Student: The target is a putative DNA-binding transcriptional regulator: MVSKKLIANAEAAASFLTLMGNEKRLLIMIYLADGEMSVGAIAEKVLLSQSALSQHLAKLRALDLVETRRDRQMIYYSCKSDAVRELLSTLDGILGEGELSQMAYRPRRSGT

The starting minibinder is: SEVARLRRRFRRLQRRIFRRVRAGDTSSEELFDLLEEAADTLVELVENMEEEDIEDIIIAFIRWLGLVFILNFLIRRASGENRRRLRRILRRVN

Structure prediction before any mutation:
Amino acid sequence: MVSKKLIANAEAAASFLTLMGNEKRLLIMIYLADGEMSVGAIAEKVLLSQSALSQHLAKLRALDLVETRRDRQMIYYSCKSDAVRELLSTLDGILGEGELSQMAYRPRRSGT
Amino acid sequence: SEVARLRRRFRRLQRRIFRRVRAGDTSSEELFDLLEEAADTLVELVENMEEEDIEDIIIAFIRWLGLVFILNFLIRRASGENRRRLRRILRRVN
């Protein structure tokens, strides 16, 4: 059975999903999936100090999800991981406009 | 490679499935054909992938979760023969 083989390997998937289950890291990878970006540009887009961004980038590097390119004094990051691209594509399908997004997203209602 | 080919095929099927469901299709023959084809492709992918390739395992796990999610979503909205067909597809990947 397909599910048995996948469940037997759930630890790798869980580690990946735990890393990606952070709002800032998810946003970082959304931007990097579209093309490489300098550290300064990433920090600006995700509204982090460069020191806070550096901590997130270190975690992404530790799982080999990003790669770097040096050009003079600039360091550029890009998405290296097909697993990340697959996750983002799946989330876009679920959370995009339409019937699925109406079911998957239920904002908390005040006073209910 | 065979895994690479299957991965590309599944991605194309998944994109078509999501596009139809986002447009409000929950019951067409074409949607169910795509779901069956995606399920068969996922089974073949898992059978052909190497267990040492962590990235392939993670990708297959994400695809499995996505397919199970959408099948359960559709089953809740279906009745009669449509629900039975969707449950057969779900059993194929569980």
């Amino acid at each position: 059975m397909v599910s048995k083989k996948l469940i037997a390997n759930a630890e790798a998937a869980a580690s990946f999903l735990t890393l990606m289950g952070n709002e800032k890291r998810l946003l970082i990878m959304i931007y990097l999936a579209d093309g490489e970006m300098s550290v300064g540009a990433i920090a600006e887009k995700v509204l982090l100090s460069q020191s806070a961004l550096s901590q997130h980038l270190a975690k992404l590097r530790a799982l080999d999800l990003v790669e770097t390119r040096r050009d003079r004094q600039m360091i550029y990051y890009s998405c290296k991981s097909d697993a990340v691209r697959e996750l983002l594509s799946t989330l876009d399908g679920i959370l995009g406009e339409g019937e699925l997004s109406q079911m998957a997203y239920r904002p908390r209602r005040s006073g209910t | 490679s065979e895994v690479a080919r299957l991965r590309r095929r599944f991605r194309r099927l998944q994109r078509r499935i999501f596009r139809r469901v986002r447009a409000g299709d929950t019951s067409s023959e074409e949607l169910f054909d795509l779901l069956e084809e995606a399920a068969d492709t996922l089974v073949e992918l898992v059978e052909n992938m190497e267990e040492e390739d962590i990235e392939d395992i993670i990708i297959a796990f994400i695809r499995w979760l996505g397919l199970v999610f959408i099948l359960n979503f559709l089953i809740r909205r279906a009745s009669g023969e449509n629900r039975r067909r969707l449950r057969r597809i779900l059993r194929r990947v569980n």

Where do they meet?

Tutor: Binder helix 3 lies across target L6, A12, A13, F16 and A83, beside the acidic target E86. Helix 1 reaches target T90 through L100, and helix 2 meets the target's N-terminus. All structures and outcomes here are computed, not measured.

Student: Is E55→H + I59→R better, worse or equivalent?

Tutor: Far worse, by prediction. Binder E55 hydrogen-bonds to target S81 and the backbone of target D82 and A83, with binder I59 packed alongside. The variant cannot be placed reliably, perhaps because this anchor is disrupted.

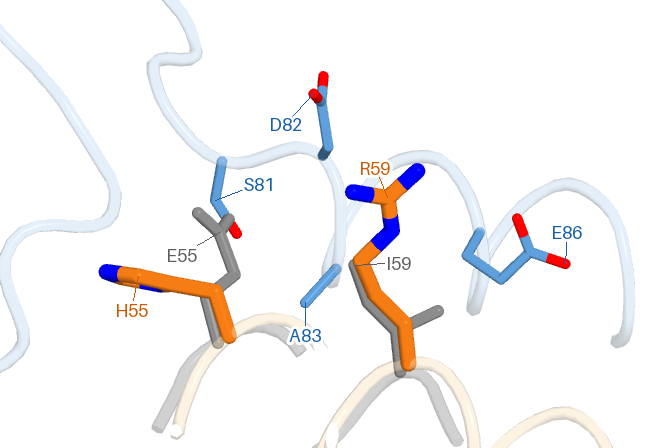
E55→H + I59→R near target S81, D82, A83 and E86, with old side chains gray, new ones orange and target residues blue. In every panel, a dashed line is a polar contact in that particular model; some don't hold up in repeat predictions, and the text doesn't count them.

Student: How does E51→A + N94→S look?

Tutor: Unremarkable, with predicted binding about unchanged. Alanine gives up contact with target K5, while serine keeps the bond to target S3, which uses the binder's backbone.

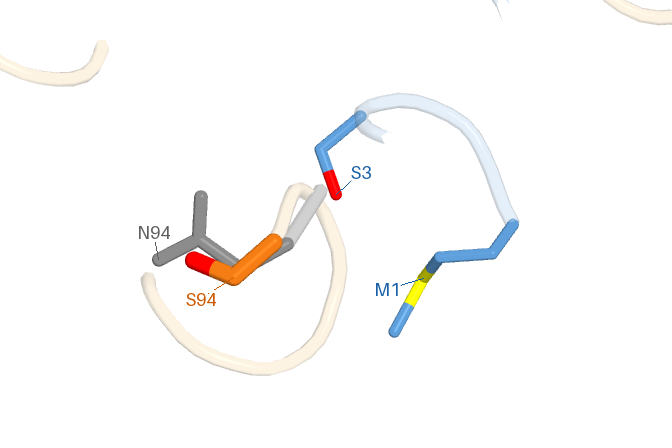
N94→S beside target M1 and S3.

Student: Is F18→W + E55→P + R63→A stronger or weaker than the parent sequence, our best so far?

Tutor: Weaker, as modelled. Tryptophan trades target T90 and L100 for target I94, proline loses the glutamate's hydrogen bonds, and alanine loses a salt bridge to target E86. Any of these could contribute.

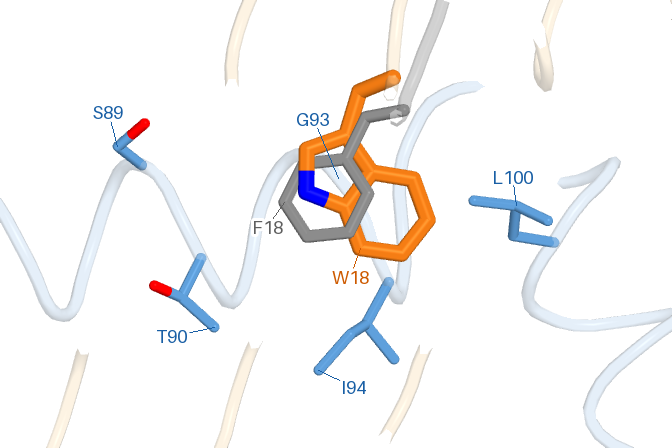
F18→W near target T90, G93, I94 and L100.

Student: With F18→I + I59→V, would binding suffer?

Tutor: Yes, it is expected to. Valine keeps the same partners, but isoleucine loses target T90 and L100, suggesting that the ring's reach matters.

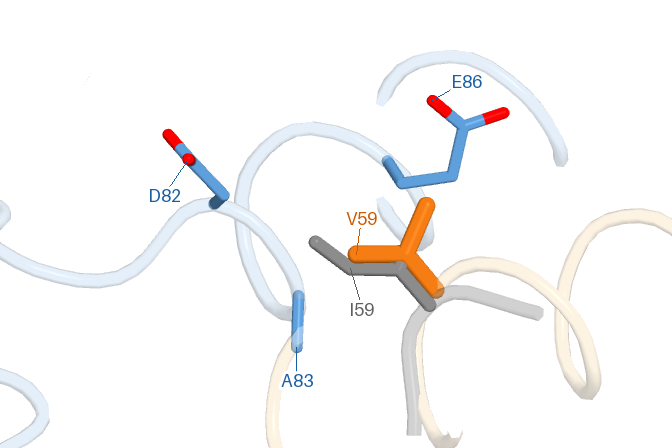
I59→V beside target D82, A83 and E86.

Student: Is V21→I + R22→Q + I58→V a gain or a loss?

Tutor: Neither, computationally. Both hydrophobic replacements keep their partners. Glutamine gives up the salt bridge to target D92, which therefore seems dispensable.

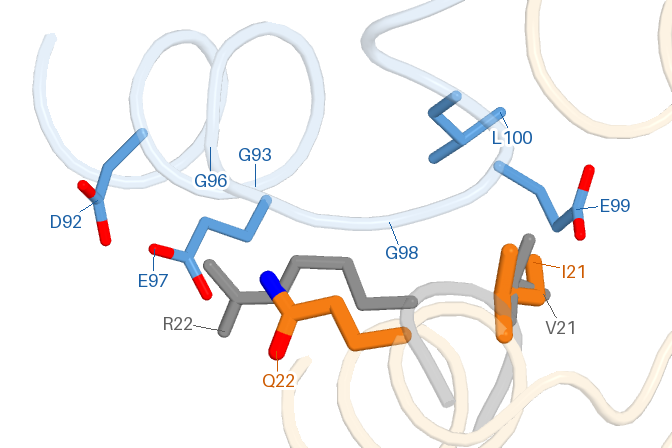
V21→I + R22→Q near target D92, G96 and L100.

Student: Would Q14→S + E55→Y + I59→Y hurt?

Tutor: Yes, it's predicted to hurt badly, leaving no dependable arrangement. Binder Q14 only grazes the target, so the likelier trouble is two bulky rings crowding target S81 through A83.

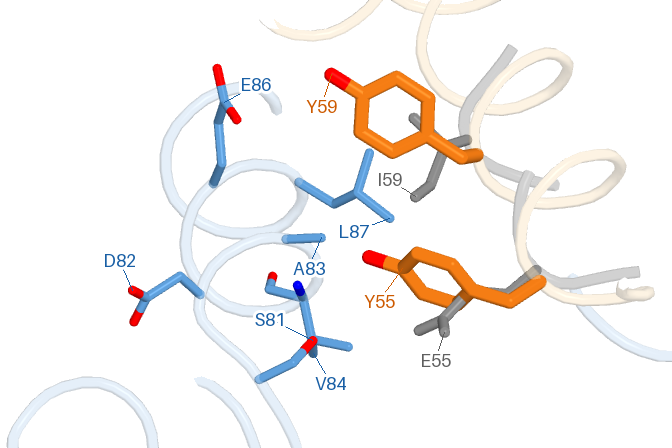
E55→Y + I59→Y near target S81, D82, A83 and E86.

Student: How would you rate G24→R + I58→W?

Tutor: A better predicted binder, and the new parent sequence. Tryptophan keeps isoleucine's contacts with target F16 and A83, reaches target L65, and hydrogen-bonds to the backbone of target A12. Arginine finds no stable partner, so the large indole, with its NH donor, probably matters more.

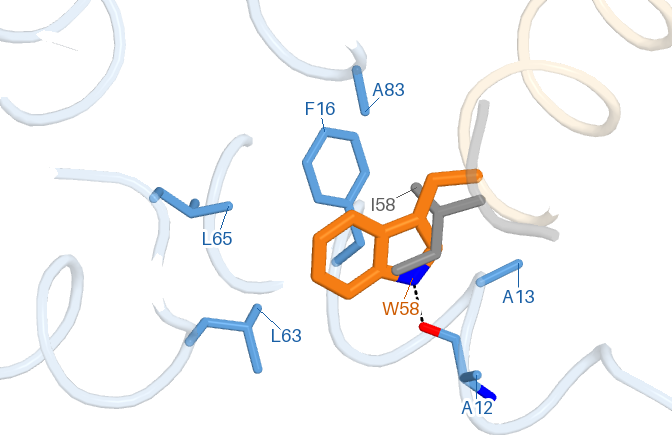
I58→W among target A12, F16, L65 and A83.

Student: How does V43→M + V46→W + M49→K look?

Tutor: Poor; modelled binding deteriorates. The valines' packing against target V2 disappears, along with a backbone hydrogen bond and binder E51's salt bridge to target K5. The new lysine may also repel that target lysine.

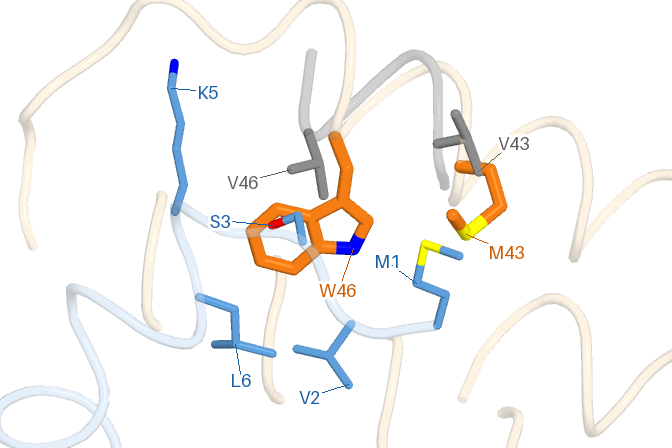
V43→M + V46→W near target V2 and K5.

Student: Stronger or weaker with W58→D + I59→A + F61→I?

Tutor: Much weaker in the prediction, with no credible placement. All three shrink side chains that cover the target, including target L6, F16 and A83, and aspartate would be costly to bury.

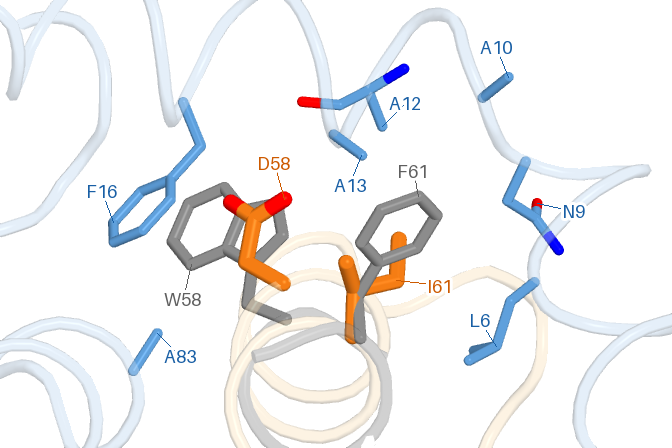
W58→D + F61→I near target L6, A13, F16 and A83.

Student: Would binding suffer with Q14→R + R63→Y?

Tutor: No, predicted binding improves, and both join the parent sequence. Where glutamine only brushes the surface, arginine forms a salt bridge with target E86 and a hydrogen bond with target T90. Tyrosine replaces the old salt bridge to target E86 with a hydrogen bond, so the changes may complement each other.

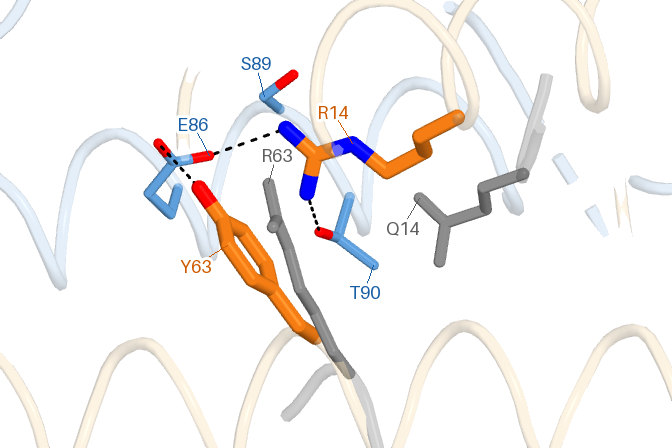
Q14→R + R63→Y beside target E86 and T90.

Student: Gain or loss for R14→L + W58→S?

Tutor: A large computed loss, without a trustworthy structure. Leucine cannot pair with target E86, and serine is presumably too small to fill the space beside target F16.

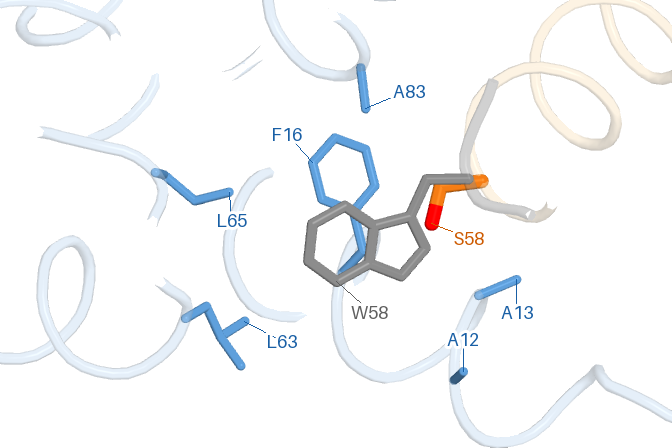
W58→S near target A12, F16, L63 and L65.

Student: Would R24→G + W58→E + Y63→F hurt?

Tutor: Yes, it's expected to. Glycine loses a salt bridge that binder R24 now makes with target E99, and phenylalanine cannot hydrogen-bond to target E86. Glutamate still touches target F16 and A83 but loses target A12, L63 and L65.

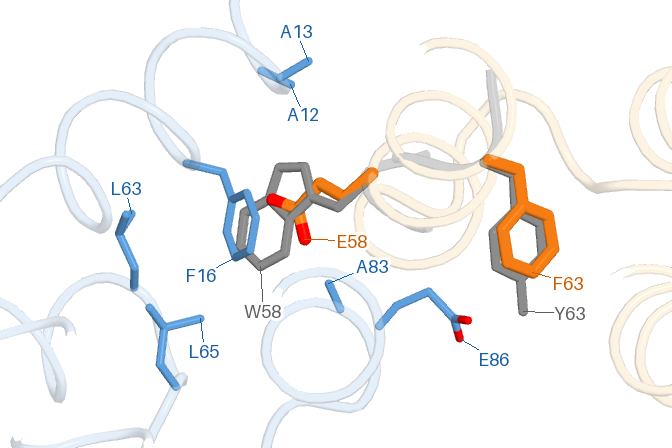
W58→E + Y63→F near target F16, A83 and E86.

Student: Is W58→A + I59→V + R76→K better, worse or equivalent?

Tutor: Far worse, as modelled. Valine keeps its contacts and binder R76 is peripheral. Alanine barely reaches target A83, so the space vacated by tryptophan is the likeliest cause.

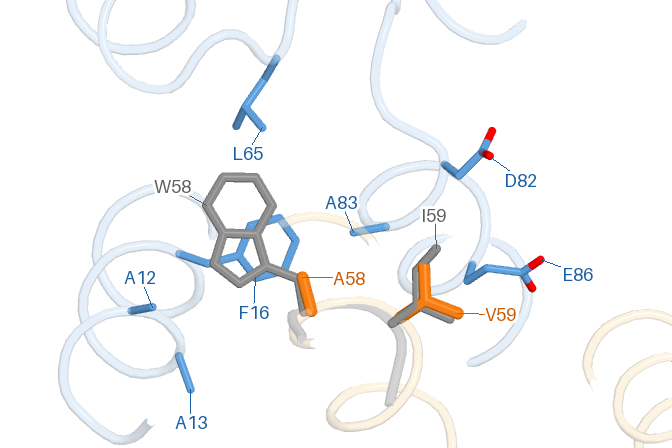
W58→A + I59→V near target F16, L65, A83 and E86.

Student: What is the outlook for R22→T + E55→M + R77→M?

Tutor: Very poor; predicted binding falls sharply, and no reliable complex emerges. Methionine cannot reproduce glutamate's hydrogen bonds around target S81. The arginines' contacts with target D92, G93 and M103 are also at stake, so the cause is not isolated.

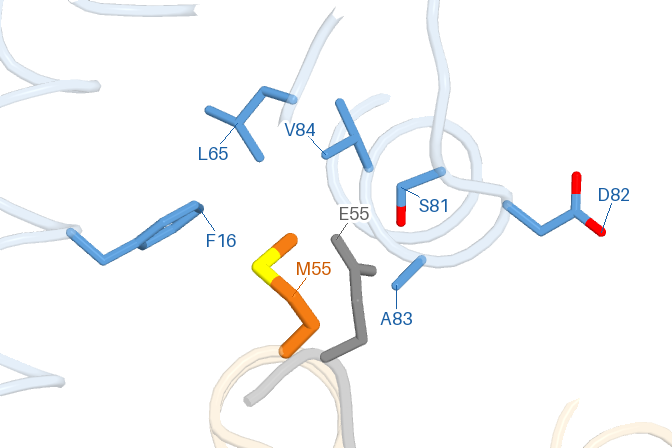
E55→M beside target S81, D82 and A83.

Student: Does E47→D + E50→D + F61→Y bind more strongly or more weakly?

Tutor: More strongly, by prediction, so all three enter the parent sequence. Tyrosine keeps the ring against target L6 and A13 and adds a hydrogen bond to the backbone of target L6. That plausibly explains the gain, since the aspartates make little contact.

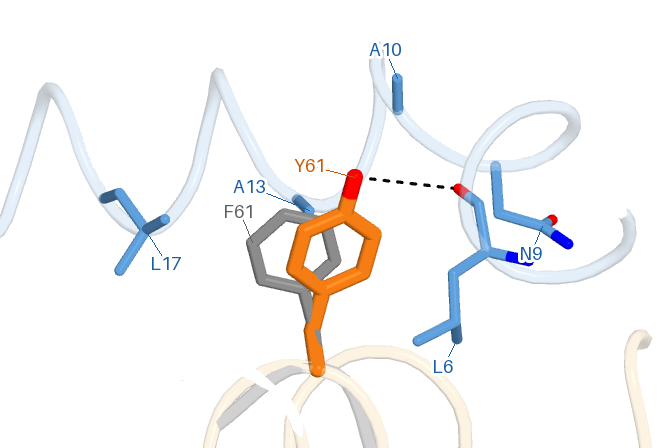
F61→Y among target L6, A10 and A13.

Student: With F18→V + A60→K + R77→K, would binding suffer?

Tutor: Yes, severely in the prediction. Valine loses target I94 and L100, while binder K60 brings a charge against hydrophobic target L6. Either could be costly, whereas binder R77 has only a glancing contact to lose.

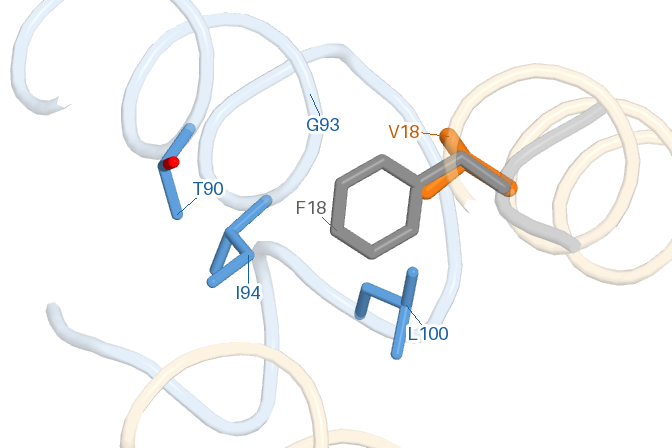
F18→V near target G93, I94 and L100.

Student: Is V21→F + L42→F + L65→I a gain or a loss?

Tutor: A predicted gain, and all three are kept. The contacts don't explain it well: binder F21 loses target L100, and binder F42 and I65 only skim target L6 and L17, respectively.

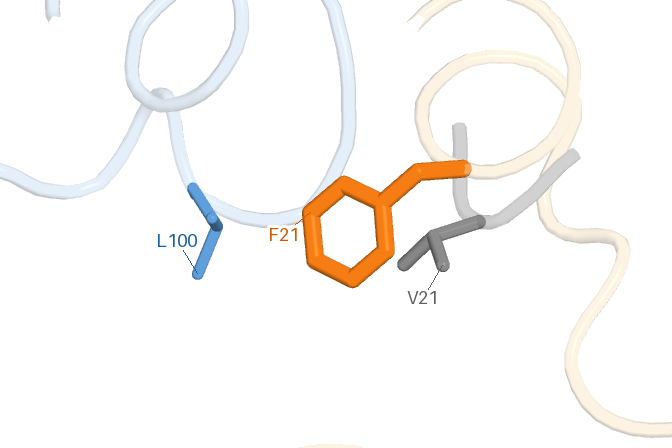
V21→F near target L100.

Student: Which design comes out best overall?

Tutor: That variant, predicted to bind far better than the start: SEVARLRRRFRRLRRRIFRRFRARDTSSEELFDLLEEAADTFVELVDNMDEEDIEDIWIAYIYWIGLVFILNFLIRRASGENRRRLRRILRRVN

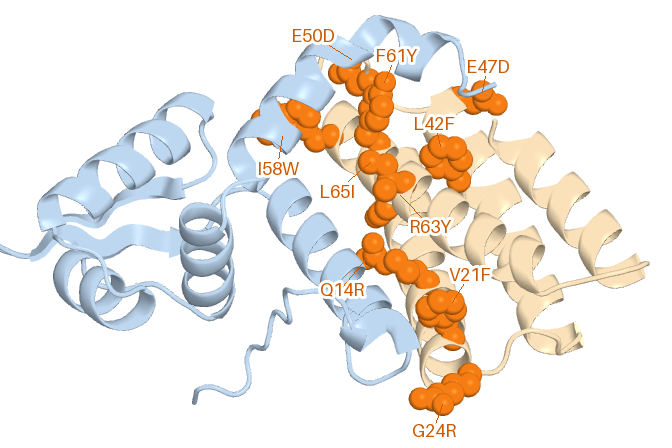
The final complex, with the target pale blue, the binder pale orange and side chains that differ from the start as orange spheres.

Student: What does this target want from a binder?

Tutor: The predictions favor aromatics that both pack and hydrogen-bond to the target's backbone: binder W58 beside target A12 and F16, and binder Y61 beside target L6. Around them, they favor hydrophobic binder I59 and I62, binder F18 against target G93 and I94, and compact binder V46 by target K5. The preferred polar anchors are binder E55 at target S81 through A83, and binder R11, R14 and Y63 around target E86.

They disfavor small polar residues, alanine or acids at binder position 58, replacing binder E55 or F18, and bulk at binder position 59. Each of those changes comes bundled with others, so its individual role remains an inference.